The binder covers a patch of a putative transcriptional regulator from Hyella patelloides, where two helices and the loop between them lie beside a helical stretch near the end of the chain. Nonpolar side chains sit here among charged and polar ones. The binder is an antibody Fv with chains VH and VL, and residues are numbered sequentially along each chain shown. All structures and outcomes here are computed, not measured.

Target sequence: MTRKFMNKRKELGLTQRQVAEAVGVTVQTVSNWETGLYNPKLTLEQVDKLCQVLQSDIKEVKEMFVS

Starting design: VH: QVQLQESGPGLVKPSETLSLTCTVSGGSITGRFDSWGWIRQPPGKGLEWIGSIFYTGITFYNPSLKSRVTISVDTSKNQFSLKMNSMTAADTAVYYCARLQPITPPGSGYEISRAVDYWGQGTLVTVSS VL: QSALTQPPSVSGAPGQRVAISCTGSSANIGAGYPVHWYQQLPRTAPKLLIYGGNRRRSGVPDRFSGSQSGTSASLVITGLQPEDEADYFCQSQDGSLGAAVFGTGTKVTVL

At the start, CDR-H2 lies against target Leu14, Gln18, Gln52, Val53 and Gln55. CDR-H1 and CDR-H3 reach the stretch from target Lys8 to Gly13, while VL meets Gly13, Thr15, Arg17 and Gln18. Each step mutates the best design so far and is compared with it.

## Step 1: VH 102

What does VH p.Pro102Ile do in CDR-H3?

Predicted binding is weaker. The proline only brushes target Glu11, Leu12 and Gly13, and with isoleucine the complex cannot be placed reliably. Proline restricts the backbone, so its value may lie in shaping the loop. It stays.

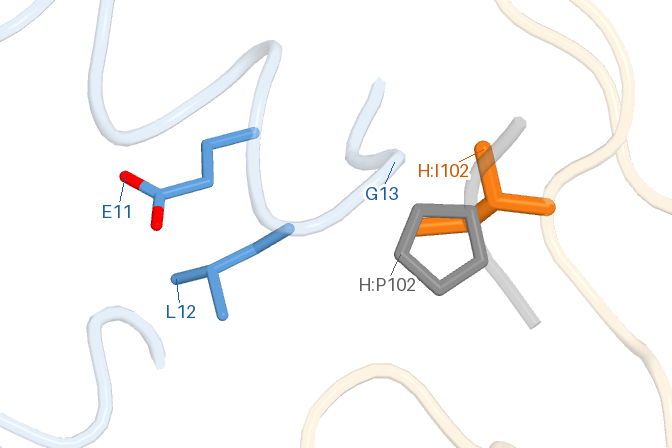
VH p.Pro102Ile near target Glu11, Leu12 and Gly13, with the old side chain gray, the new one orange and target residues blue. Throughout, dashed lines are the polar contacts of just the one model drawn; the description keeps to bonds found in a majority of the models.

## Step 2: VH 113

How does VH p.Ser113Thr, in CDR-H3, fare?

It comes out behind in the prediction and is dropped. The serine makes no lasting contact with the target, and the threonine variant has no dependable pose. The contacts do not explain why an added methyl group matters here.

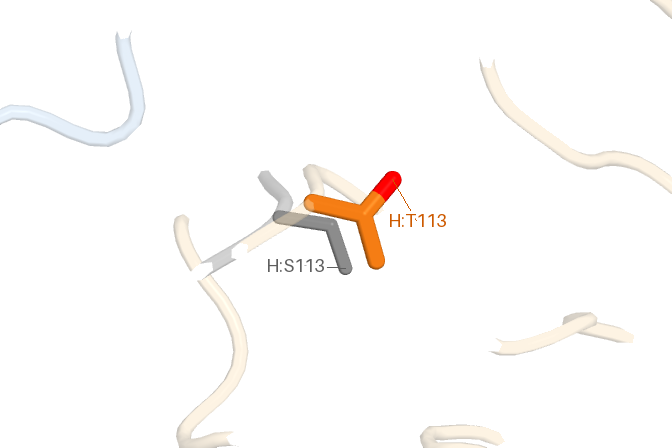
VH p.Ser113Thr, with no target residue close enough to draw.

## Step 3: VL 94

What follows from VL p.Asp94Pro in CDR-L3?

The variant is predicted to bind worse, so aspartate remains. It only grazes target Thr15, yet with proline the binder's position becomes uncertain. Aspartate may support the loop that brings VL Ser96 and Gly98 to target Arg17 and Gln18.

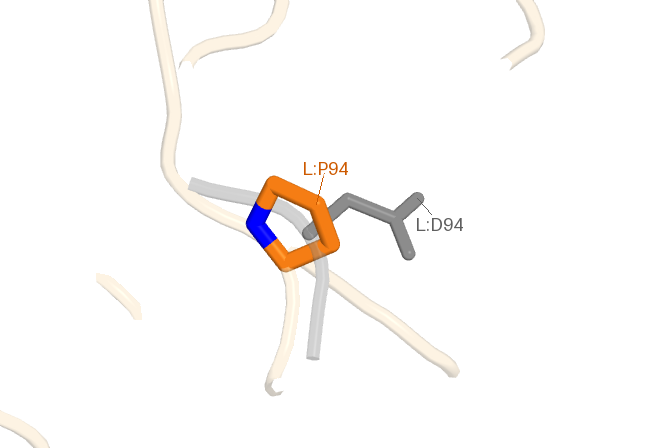
VL p.Asp94Pro, laid onto the earlier design's pose, with no target residue in drawing range.

## Step 4: VH 54

What is the effect of VH p.Phe54Tyr in CDR-H2?

Predicted affinity is lower, and the mutation is set aside. The phenylalanine rests against target Leu14 and Gln55, whereas tyrosine yields no trustworthy pose. This partly nonpolar site may offer neither room nor a hydrogen-bond partner for the extra hydroxyl.

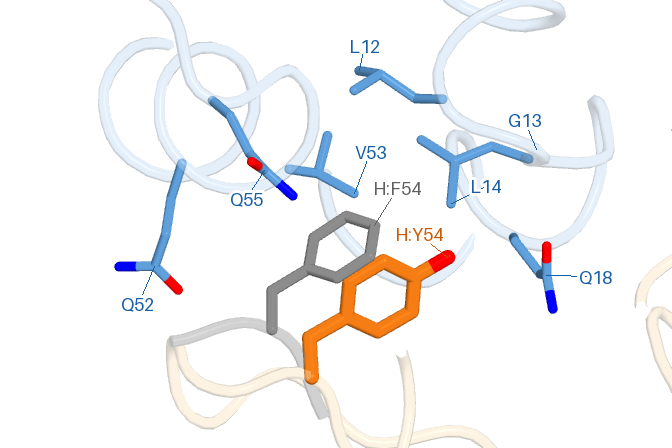
VH p.Phe54Tyr among target Leu12, Gly13, Leu14, Gln18, Gln52, Val53 and Gln55.

## Step 5: VH 102

How does VH p.Pro102Arg compare?

It scores below the best design so far in predicted binding. Arginine could in principle pair with target Glu11, which the proline skims, but no reliable complex emerges. As with isoleucine, losing the ring's backbone restraint is a plausible cause. Proline is kept.

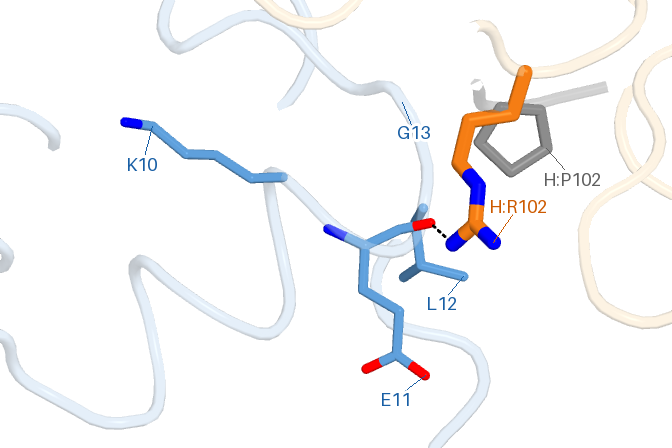
VH p.Pro102Arg near target Lys10, Glu11, Leu12 and Gly13.

## Step 6: VH 111 and 112

What happens with VH p.Glu111Arg/p.Ile112Ser in CDR-H3?

The pair is predicted to bind worse and is discarded. VH Glu111 forms a salt bridge with target Arg9, and VH Ile112 lies against target Lys10 and Gly13. The variant's placement is unclear. Positive charge facing a basic patch and a smaller packing surface could each hurt, but their effects cannot be separated.

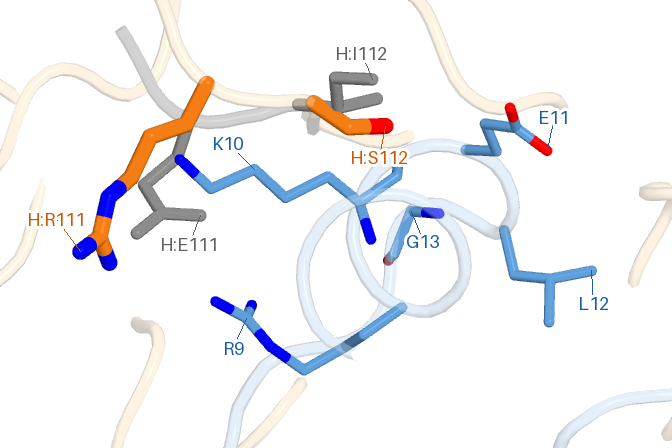
VH p.Glu111Arg/p.Ile112Ser, laid onto the earlier design's pose, beside target Arg9, Lys10, Glu11, Leu12 and Gly13.

## Step 7: VL 33

Where does VL p.Tyr33Thr, in CDR-L1, leave the design?

Behind in the prediction, so tyrosine stays. Its ring covers target Thr15, and the threonine variant cannot be positioned with confidence. The shorter side chain probably fails to supply the same reach and broad surface.

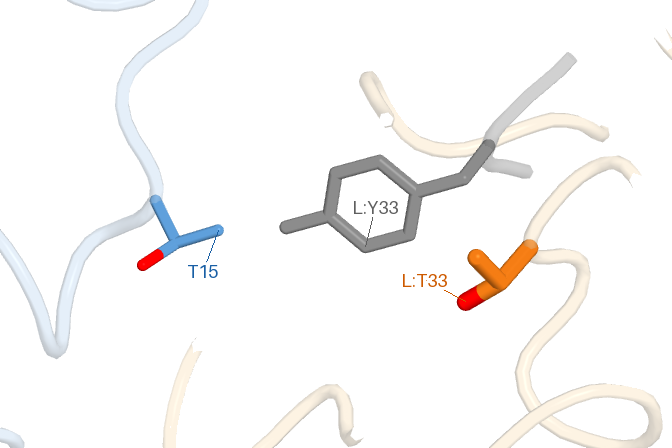
VL p.Tyr33Thr next to target Thr15.

## Step 8: VH 103

What does VH p.Ile103Leu do in CDR-H3?

Predicted binding is stronger, and the mutation is carried forward. Neither residue touches the target consistently, so contacts do not account for the gain. Leucine branches farther from the backbone, which might let the loop settle more easily.

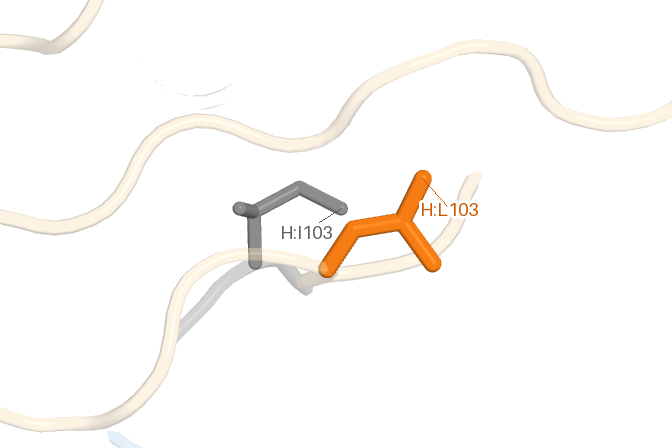
VH p.Ile103Leu, with no target residue near enough to show.

## Step 9: VH 102

What follows from VH p.Pro102Gly?

Predicted affinity is far lower, and proline is retained. In the best design so far it lightly touches target Glu11 and Gly13, while glycine leaves the pose unresolved. With bulky, charged and flexible replacements all behind, the likely common cause is the loss of a rigid point in CDR-H3.

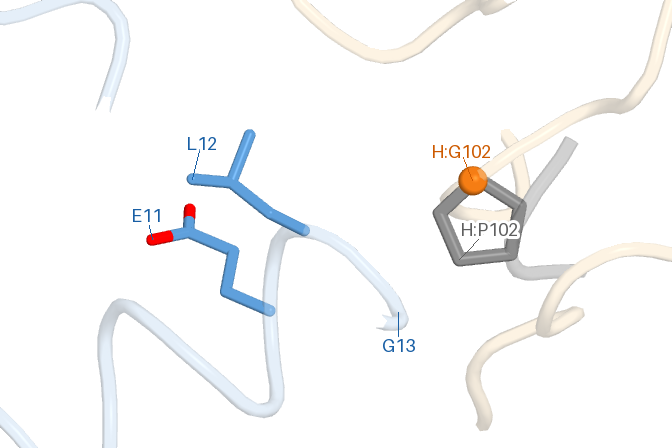
VH p.Pro102Gly, laid onto the earlier design's pose, near target Glu11, Leu12 and Gly13.

## Step 10: VH 34

How does VH p.Asp34Ser, in CDR-H1, fare?

It comes out ahead in the prediction and joins the best design so far. Both side chains make only glancing contact with target Gln55, but VH Pro102 now packs against target Leu12. A smaller, uncharged residue may help indirectly, by letting neighboring loops settle against the target.

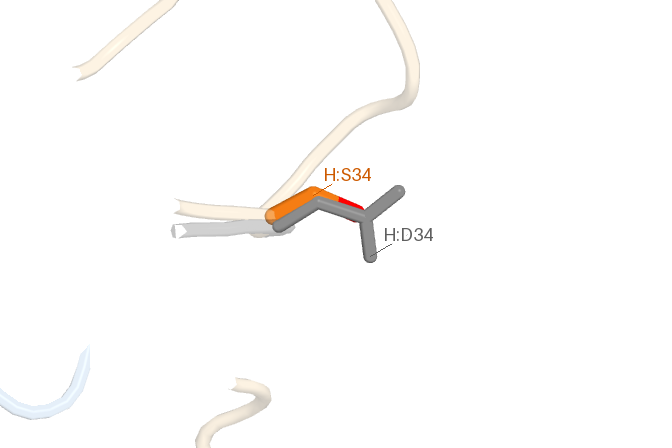
VH p.Asp34Ser, with no target residue close enough to draw.

## Step 11: VH 54

What is the effect of VH p.Phe54Glu?

The variant is predicted to bind much worse and is dropped. By now the phenylalanine contacts target Val53 as well as Leu14 and Gln55. Glutamate gives no credible pose, and burying a charge against leucine and valine is generally costly. Together with tyrosine, this suggests the site prefers a wholly nonpolar side chain.

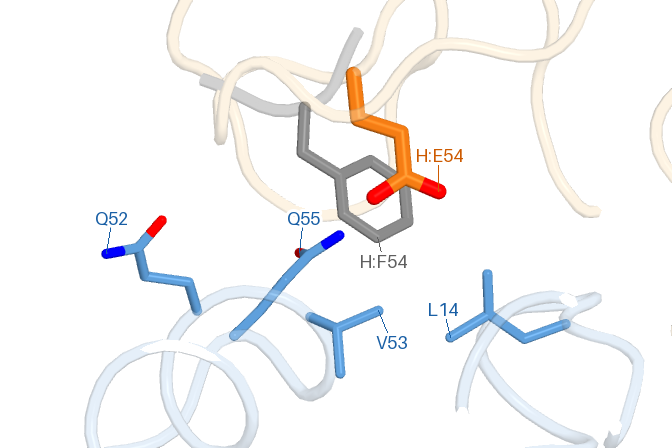
VH p.Phe54Glu beside target Leu14, Gln52, Val53 and Gln55.

## Step 12: VH 113 and VL 34

What happens with VH p.Ser113Thr/VL p.Pro34His, in CDR-H3 and CDR-L1?

Predicted affinity is higher, and both mutations are kept. Neither position holds a steady contact with the target, before or after. Elsewhere, VH Glu111 gains a salt bridge with target Lys10, VH Phe33 loses its packing against target Glu11, and VL Gln93 loses its hydrogen bond to the backbone of target Gly13.

The added charge pairing may outweigh those losses. The threonine alone came out behind in step 2, but on a different background, and the histidine is never tested alone, so neither can take the credit.

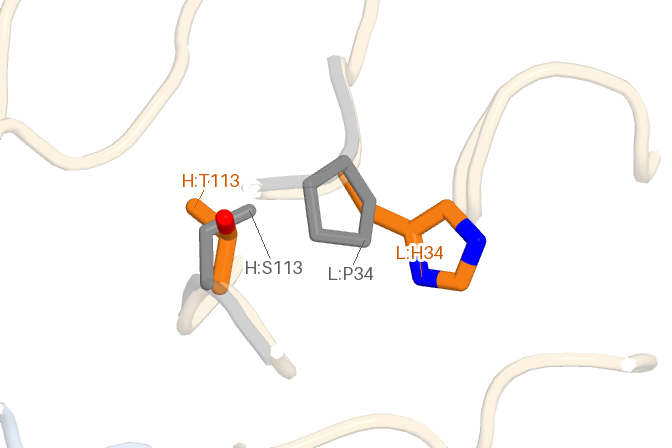
VH p.Ser113Thr/VL p.Pro34His, with no target residue in drawing range.

## Step 13: VH 100

How does VH p.Leu100Arg, in CDR-H3, compare?

In predicted binding it scores far below the best design so far, so leucine stays. The leucine has no consistent target contact, and the arginine variant lacks a reliable pose. Contacts offer no explanation, though a long, charged side chain might disturb packing at the base of the loop.

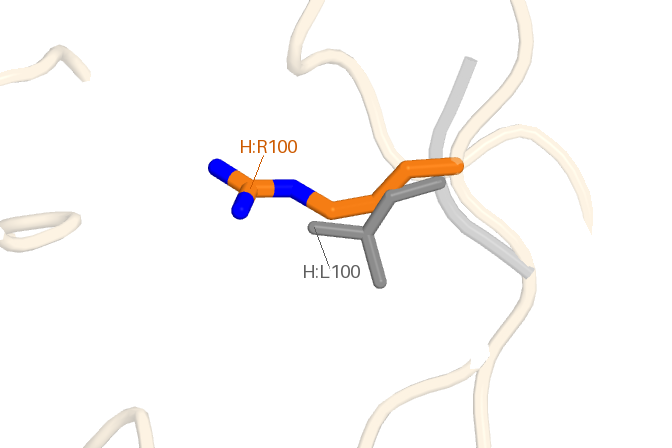
VH p.Leu100Arg, laid onto the earlier design's pose, with no target residue near enough to show.

## Step 14: VH 58 and 60

What does VH p.Ile58Ser/p.Phe60Tyr do in CDR-H2?

Predicted binding is much weaker, and neither mutation is kept. VH Ile58 sits against target Ala22, Gln52 and Val53, and VH Phe60 against target Leu14, Gln18 and Val53. The variant cannot be placed with any certainty. Both changes bring hydroxyls to a largely hydrophobic contact and serine also removes bulk, so either or both could be responsible.

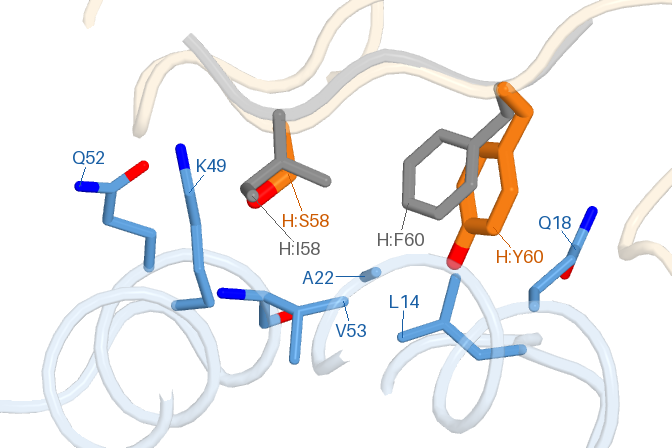
VH p.Ile58Ser/p.Phe60Tyr, laid onto the earlier design's pose, near target Leu14, Gln18, Ala22, Lys49, Gln52 and Val53.

## Step 15: VH 56 and 110

Where does VH p.Thr56Ser/p.Tyr110Arg, in CDR-H2 and CDR-H3, leave the design?

It falls behind in the prediction, and the pair is set aside. VH Thr56 packs against target Gln52 and hydrogen-bonds to its backbone, whereas serine only grazes it. VH Tyr110 has no lasting target contact, and arginine there just reaches the like-charged target Lys10.

VH Phe54 and Phe60 both lose target Val53, and the backbone hydrogen bond to target Gln55 passes from VH Phe33 to VH Arg32. VH Ile112 gains packing against target Lys10, and VL Gln93 regains its bond to target Gly13. A looser CDR-H2 could explain the result, but neither mutation is isolated.

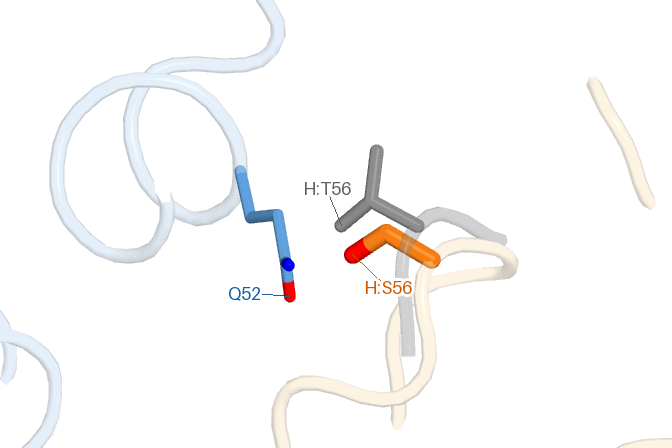
VH p.Thr56Ser beside target Gln52.

## Step 16: VL 94

What follows from VL p.Asp94Gly?

The variant is predicted to bind far worse, so aspartate is retained. Its contact with target Thr15 is still marginal, but glycine leaves no dependable pose. Since rigid proline and flexible glycine both come out behind, the aspartate side chain itself may help organize CDR-L3.

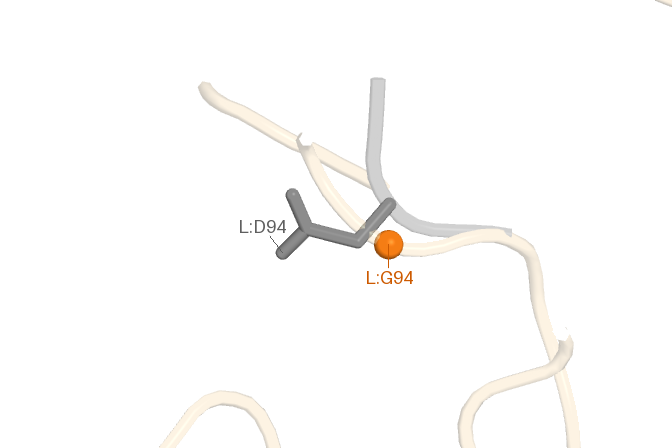
VL p.Asp94Gly, laid onto the earlier design's pose, with no target residue close enough to draw.

## Step 17: VH 55

How does VH p.Tyr55Asn, in CDR-H2, fare?

Predicted affinity is much lower, and tyrosine stays. Asparagine makes a hydrogen bond to target Gln55, which tyrosine only brushes. VH Phe33, Pro102 and Pro106 also gain packing against target Glu11, Gly13 and Lys10, respectively. However, VH Phe54 loses its packing against target Val53 and Gln55, and VH Phe33 loses its backbone hydrogen bond to Gln55. The new contacts apparently do not make up for unseating these residues.

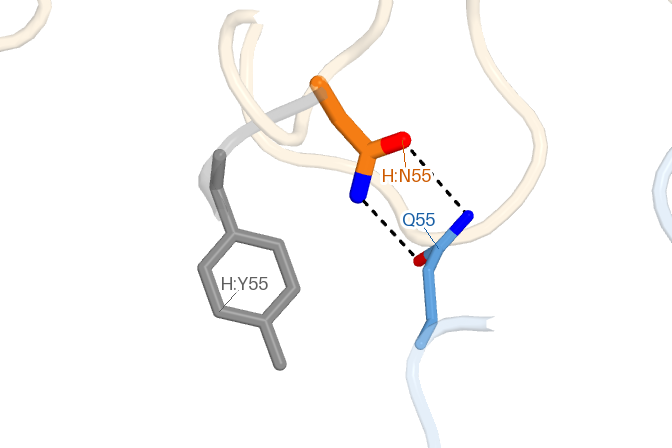
VH p.Tyr55Asn next to target Gln55.

## What this target wants

The best design overall comes from step 12 and carries VH p.Asp34Ser/p.Ile103Leu/p.Ser113Thr/VL p.Pro34His. It is predicted to bind far better than the starting design, with moderate confidence in the modelled interface.

Final design: VH: QVQLQESGPGLVKPSETLSLTCTVSGGSITGRFSSWGWIRQPPGKGLEWIGSIFYTGITFYNPSLKSRVTISVDTSKNQFSLKMNSMTAADTAVYYCARLQPLTPPGSGYEITRAVDYWGQGTLVTVSS VL: QSALTQPPSVSGAPGQRVAISCTGSSANIGAGYHVHWYQQLPRTAPKLLIYGGNRRRSGVPDRFSGSQSGTSASLVITGLQPEDEADYFCQSQDGSLGAAVFGTGTKVTVL

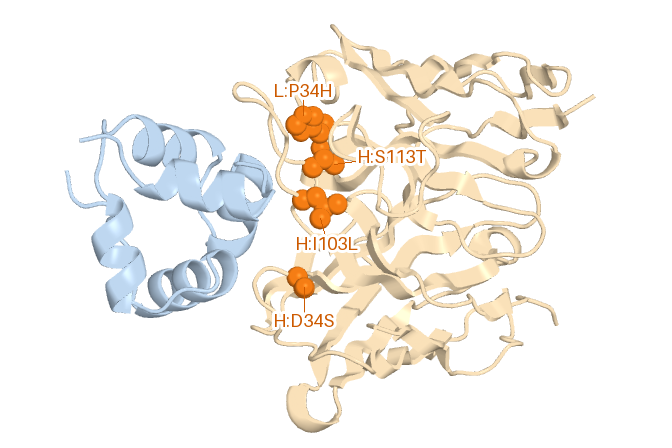
The whole final complex, with the target pale blue, the binder pale orange and the side chains that differ from the start as orange spheres.

The predictions favor a nonpolar CDR-H2 face, with VH Phe54, Ile58 and Phe60 over target Leu14, Ala22 and Val53. Beside it, VH Thr56 supplies both packing and a hydrogen bond at target Gln52. Target Leu12 is met by VH Phe33 and Pro102, with VH Arg114 bonding to its backbone. The basic Arg9 and Lys10 of the target suit an acidic partner, VH Glu111, while VH Ile112 covers target Glu11 and Gly13.

On the VL side, the predictions favor the aromatic Tyr33 over target Thr15. VL Gln93 hydrogen-bonds to target Gln18, and VL Ser96 and Gly98 make backbone hydrogen bonds with target Arg17 and Gln18.

They disfavor added polarity on the CDR-H2 face and probably positive charge near target Arg9 and Lys10. They also argue for keeping VH Tyr55, Leu100 and Pro102 and VL Asp94, which may support the loops despite modest or absent target contact. The predicted gains come from positions that touch the target lightly or not at all, with the main contact residues left in place.